Scientist: The binder covers a surface formed by two helical stretches of the nucleoid-associated protein YbaB from Actinomycetes, where nonpolar side chains lie among charged ones.

The target is: MTAPQESAEQPAVAPNAARSTRYAAEAALVARNVATIERVQQTLRDLRKKWASIDVHMESAEGDVQLSVNHHGRLMSLSLAPGCTTRYTNEGLEQVISTTLQAAVADAYAEREVIEQHAEEAAREAAKLLDNLQ

The starting 83-residue minibinder is: DDRRAERRERTAPMRELARALLRLLRRQRRRRRRSGDGDTSAASRIVDEKLIRPLYDVAEFFFMIGDSGAGRRILEEVRRIVA

Predicted structure:
């Protein structure tokens, strides 16, 4: 058993000039919305590039230890000045390396925090703009 | 547990952005299906593509920070909407 379908009668199709004007108005609306969306997209891509590019270089107070860490806090390079094994005991060298590494990791995490904060701010602003698109 | 809750609150704006984009994509897909108008459908298709790309970028953000569950859920929802 089929319920009757209700159909709404619409006026005759608009002339070509009216369709052209409506198409132009809709294209302008799409272009405005696209610009907002592309700003959001560019911001997210820039933040992702900054995140992937984190490369913290650190050296010890005396300059005897130089190292770098990435965005995961992983050691990517380690360089010791000539004569380090003479100037330091094994324990002393381990302590200098460990201290330098801890400082580098802390800096990498601080950079990540700034990027995450920027991402949150950008997302908040983008959500507000998109609510206006209806 | 407290650290997870803090991470959740910190990423709440990005989750809200994803929800806003998904809502707009659902509305556009619903409008296209009801319309059937070729000219309107072409303009709507362009908007659909411009909504999908930033959703992928949001998913990539979640993958980047290690929340693959959130990233995967976004991608699955996009696929469901555009199927």
């Amino acid at each position: 058993m089929t319920a009757p379908q209700e159909s709404a009668e619409q006026p005759a199709v608009a002339p070509n000039a009216a369709r052209s004007t409506r198409y132009a108005a809709e294209a302008a609306l799409v272009a405005r919305n696209v610009a907002t969306i592309e700003r959001v997209q560019q911001t997210l891509r820039d933040l992702r590039k900054k995140w992937a590019s984190i490369d913290v270089h650190m050296e010890s107070a005396e300059g005897d230890v130089q190292l770098s860490v990435n965005h995961h806090g992983r050691l990517m390079s380690l360089s010791l000045a000539p004569g380090c094994t003479t100037r330091y005991t094994n324990e002393g060298l381990e302590q200098v390396i460990s201290t330098t590494l801890q400082a580098a990791v802390a800096d990498a995490y601080a950079e990540r925090e700034v990027i995450e904060q920027h991402a949150e701010e950008a997302a908040r602003e983008a959500a507000k703009l998109l609510d206006n698109l209806q | 547990d407290d650290r997870r809750a803090e991470r959740r609150e910190r990423t709440a704006p990005m989750r809200e952005l994803a929800r806003a984009l998904l809502r707009l994509l659902r509305r556009q897909r619903r409008r296209r299906r009801r319309s059937g108008d070729g000219d309107t459908s072409a303009a709507s298709r362009i908007v659909d593509e411009k909504l999908i790309r930033p959703l992928y970028d949001v998913a990539e953000f979640f993958f980047m920070i290690g929340d693959s569950g959130a990233g995967r859920r976004i991608l699955e929802e996009v696929r469901r909407i555009v199927a």

Colleague: Every structure and binding effect we discuss is computed, not measured.

Scientist: Binder L17, in helix 1, rests against target V40, A123 and A126. Is L17N a stronger or weaker binder than our starting reference?

Colleague: Far weaker, by prediction. No reliable pose emerges, probably because polar asparagine suits that nonpolar patch poorly.

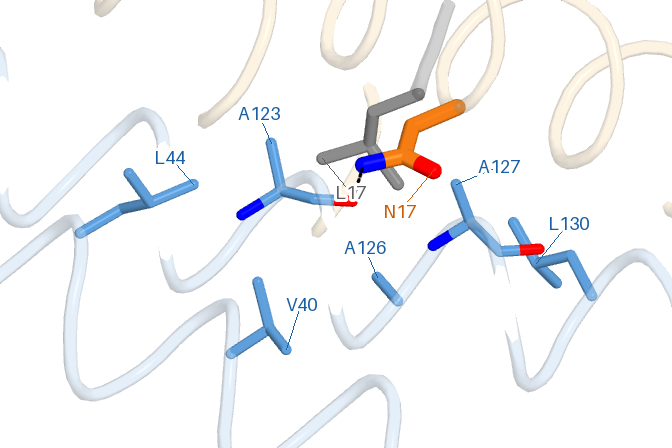
L17N is shown near target V40, A123 and A126, with the old side chain gray, the new one orange and target residues blue. The close-ups each come from a single predicted structure, whose polar contacts are dashed; the text counts only contacts that most of the models share.

Scientist: Binder loop residue A43 grazes target V30. Does A43Q enhance binding?

Colleague: No, predicted binding is essentially unaltered. Glutamine reaches target E26 and V30, but contacts elsewhere are both gained and lost.

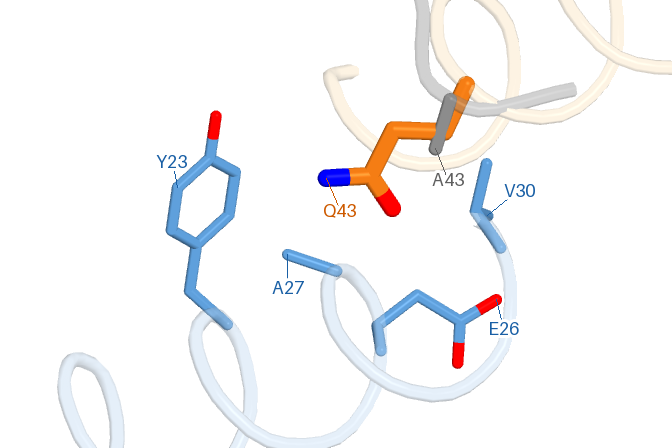
A43Q is shown near target E26 and V30.

Scientist: In helix 1, L17 covers that nonpolar patch and R27 hydrogen-bonds to the backbone of target Q134. What happens with L17G plus R27L?

Colleague: Predicted binding gets much weaker, with no dependable pose. Losing leucine's side chain is a plausible cause, though this design doesn't separate the swaps.

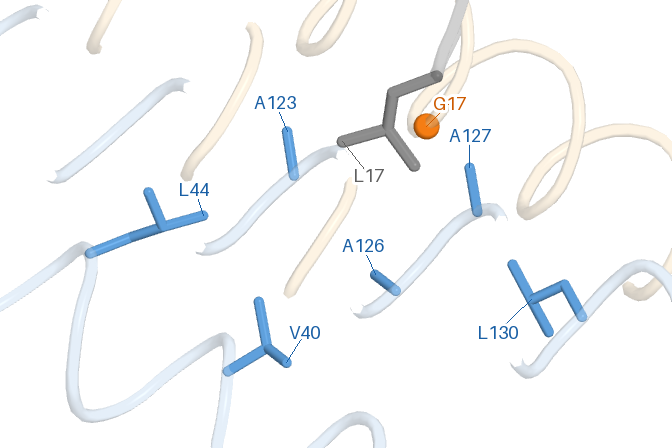
L17G is shown near target V40, A123 and A126.

Scientist: Back to A43, at the edge of target V30. A43N: keep or toss?

Colleague: Either; modelled binding is about the same, so the reference stays. Asparagine leans on V30, but extra contact here seems to add little.

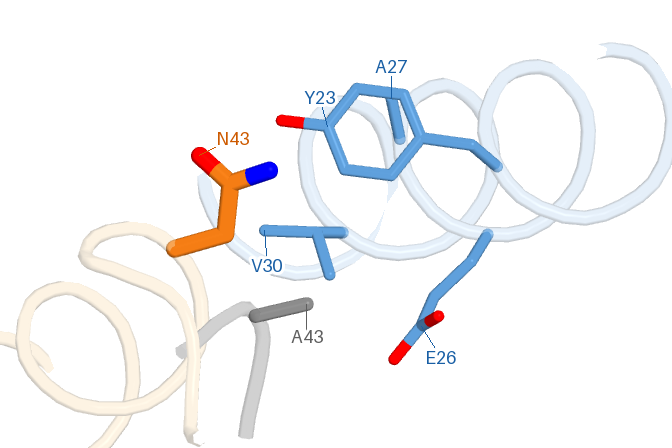
A43N is shown near target E26 and V30.

Scientist: A20 in helix 1 meets target L130, and V58 in helix 2 skims target L44. Should A20V with V58A bind worse than the reference?

Colleague: Yes, far worse in the prediction. Valine touches target A126 and L130, alanine still skims L44, and the binder shifts. Crowding at 20 or lost bulk at 58 could be responsible.

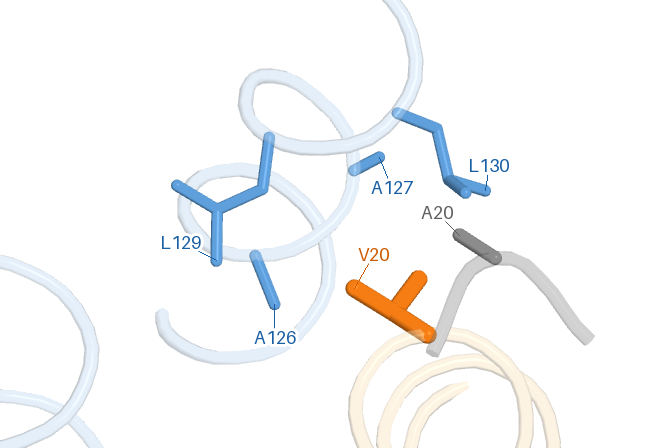
A20V is shown near target A126 and L130.

Scientist: Binder loop residue V47 sits against target V30. Is binding preserved in V47H?

Colleague: Preserved and improved, as modelled, so this becomes the reference. Histidine has no lasting contact with the target, and the contacts don't explain the gain.

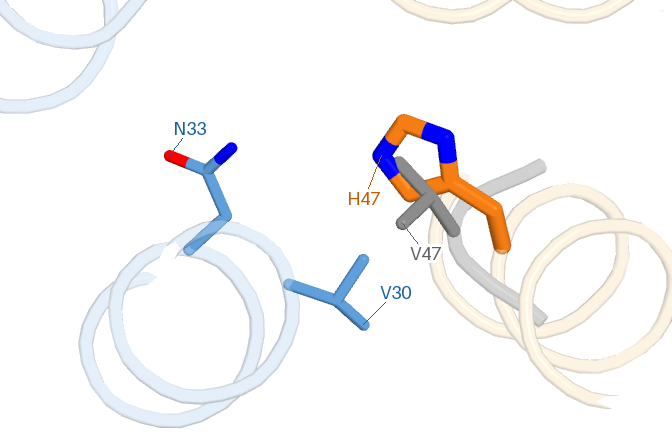
V47H is shown near target V30 and N33.

Scientist: In helix 1, P13 lies against target E120, A123 and R124, while E16 brushes A127. Is P13R with E16F stronger or weaker?

Colleague: Much weaker, computationally. R13 touches E120 and R124 and makes a backbone hydrogen bond to E120, but misses A123. F16 meets target A127 and D131. Losing proline's compact fit may hurt, as may placing a greasy ring beside aspartate.

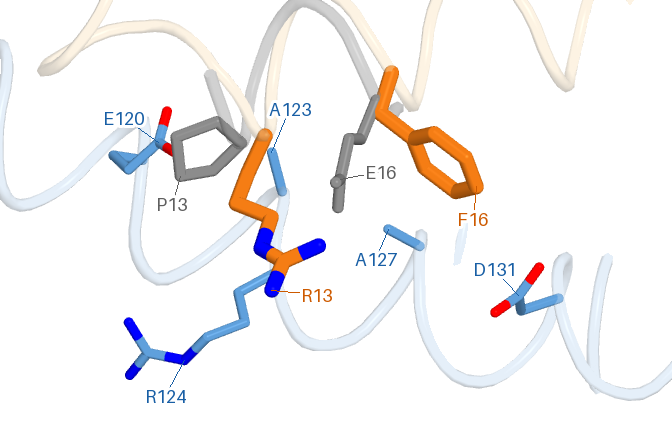
P13R and E16F are shown near target E120, R124, A127 and D131.

Scientist: Binder V58 hardly reaches target L44. Does V58W enhance binding?

Colleague: No, it reduces predicted binding. Tryptophan reaches target V40, L44 and A123, but binder P13 loses A123 and binder M14 loses L44. The large ring probably displaces its neighbours.

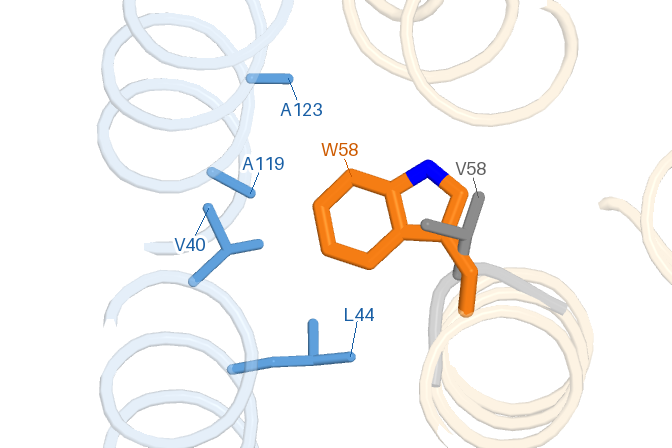
V58W is shown near target V40, L44 and A123.

Scientist: F61 in helix 2 contacts target A119. What happens if we go with F61G?

Colleague: Modelled binding gets weaker. Glycine only grazes target L44 and the binder moves, suggesting that the ring helps seat it.

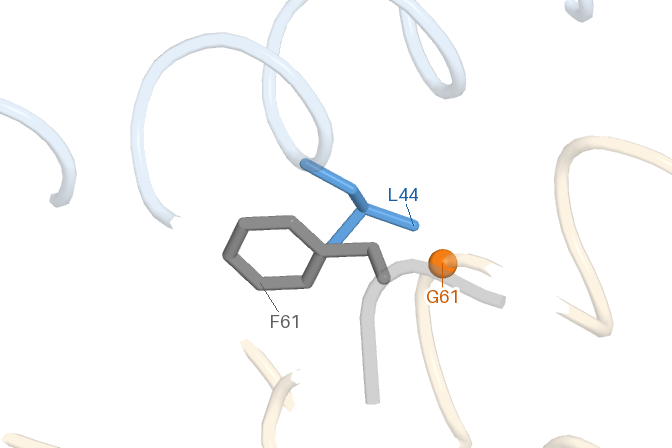
F61G is shown near target L44, with the old binder laid onto the new pose.

Scientist: Binder R27 touches target Q134, and I65 in helix 2 touches target W51 and E116. R27L with I65Y: keep or toss?

Colleague: Either; expected binding hardly moves, and the reference stays. L27 has no stable partner. Y65 keeps E116 and trades W51 for a hydrogen bond to target E120, so gains and losses may cancel.

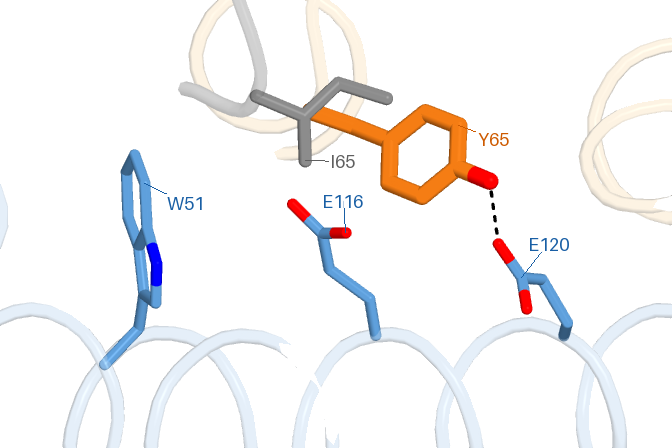
I65Y is shown near target W51, E116 and E120.

Scientist: L24 in helix 1 rests on target L130 and Q134. Should L24V bind worse?

Colleague: No, it is predicted to be about the same. The shorter valine holds neither contact, which suggests they contribute little.

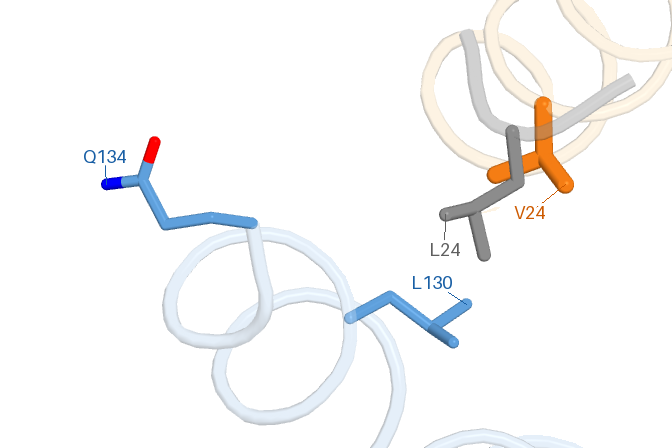
L24V is shown near target L130 and Q134.

Scientist: Returning to binder F61, against target A119, is binding preserved in F61V?

Colleague: No, predicted binding is greatly reduced. Valine touches target R48 instead and probably lacks the reach for A119. The contacts don't explain why it fares worse than glycine.

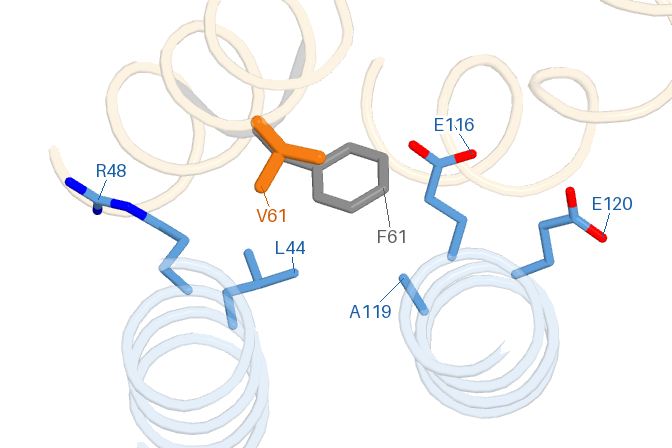
F61V is shown near target R48 and A119.

Scientist: In helix 1, R10 brushes target E120, while L17 covers target V40, A123, A126 and A127. Is R10Y with L17V stronger or weaker?

Colleague: Weaker, as computed. Y10 hydrogen-bonds to target E116, V17 keeps the alanines but loses V40, and the pose changes. That fits a need for leucine's length, though tyrosine may share the blame.

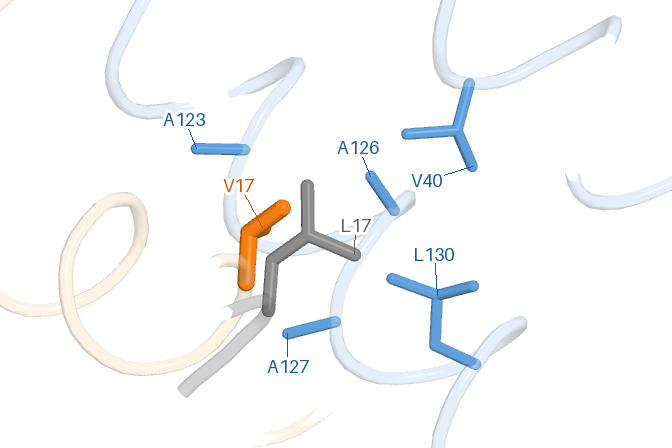
L17V is shown near target V40, A123, A126 and A127.

Scientist: In helix 2, K50 touches target V34 and forms a salt bridge with E38, while P54 meets target I37 and Q41. Does K50R with P54D enhance binding?

Colleague: No, it reduces modelled binding. R50 keeps both partners. D54 touches target V40 and Q41 and hydrogen-bonds to the Q41 backbone, while binder D57 loses its hydrogen bond to Q41. A charge beside nonpolar V40 may be costly, but neither swap appears alone.

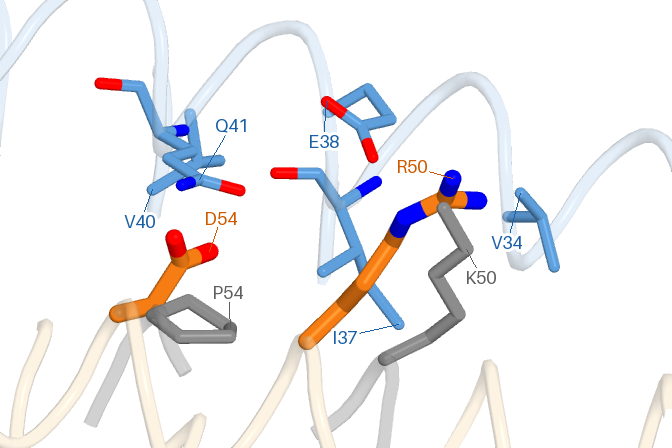
K50R and P54D are shown near target V34, E38, V40 and Q41.

Scientist: Binder L24 again, on target L130 and Q134: what happens with L24Q?

Colleague: Nothing really; predicted binding is roughly unchanged. Glutamine makes no persistent target contact, again suggesting a tolerant position.

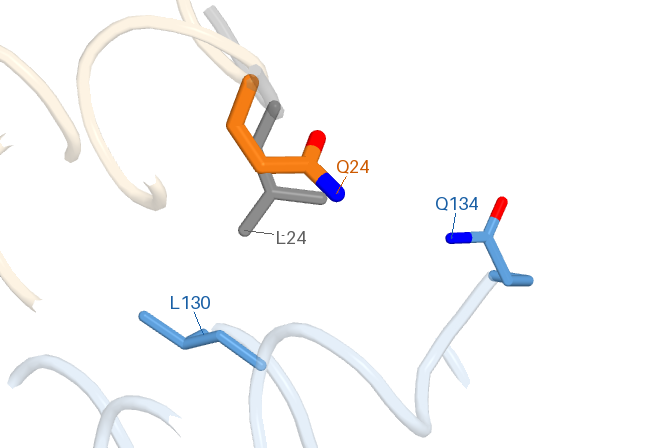
L24Q is shown near target L130 and Q134.

Scientist: Binder E16 grazes target A127, and binder P54 meets target I37 and Q41. E16R with P54A: keep or toss?

Colleague: Keep; predicted binding improves, making this the reference. R16 lies against A127 and forms a salt bridge with target D131, while A54 retains Q41. Replacing a negative charge with a positive one near D131 plausibly helps, and alanine generally suits helices, but neither swap can take sole credit.

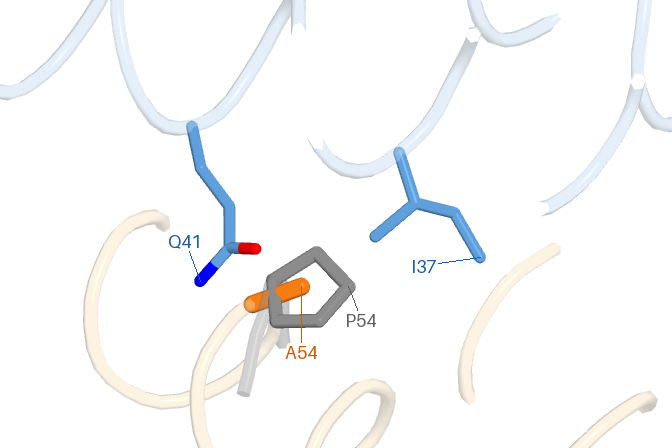
P54A is shown near target I37 and Q41.

Scientist: Which design is best overall?

Colleague: The one carrying V47H, E16R and P54A, which is predicted to bind far better than the start.

Its sequence is: DDRRAERRERTAPMRRLARALLRLLRRQRRRRRRSGDGDTSAASRIHDEKLIRALYDVAEFFFMIGDSGAGRRILEEVRRIVA

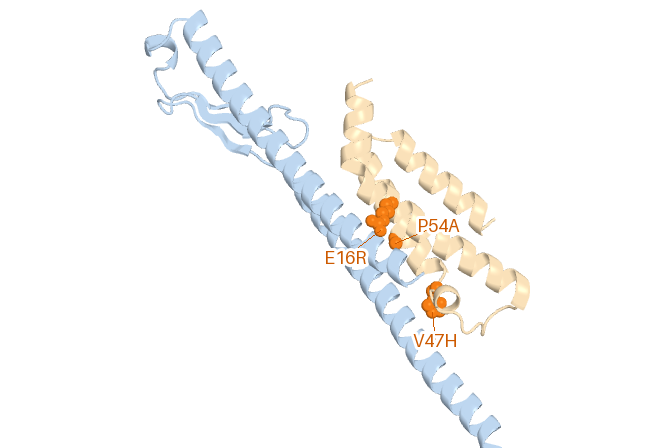
The final complex is shown with the target pale blue, the binder pale orange and the side chains changed by E16R, V47H and P54A as orange spheres.

Scientist: So what does this target want from a binder?

Colleague: The predictions favor well-fitted nonpolar side chains at the centre: binder L17 against target V40, A123 and A126, and binder F61 against target A119. Binder P13, M14, A20 and L21 extend that packing, though none is swapped alone.

Around them, the best model pairs opposite charges: binder R16 and R23 with target D131, binder R10 with target E116, binder K50 with target E38, and binder D57 with target R45 and R48. Histidine is favored at binder position 47, for unclear reasons, as is alanine at 54 together with R16. Positions 24 and 43 tolerate the swaps tried, as do 27 and 65 as a pair.

The predictions argue against small or polar residues at binder position 17, shrinking F61, and tryptophan at 58. They also disfavor the pairs A20V with V58A, P13R with E16F, and K50R with P54D. A side chain that touches more of the target doesn't necessarily improve predicted binding.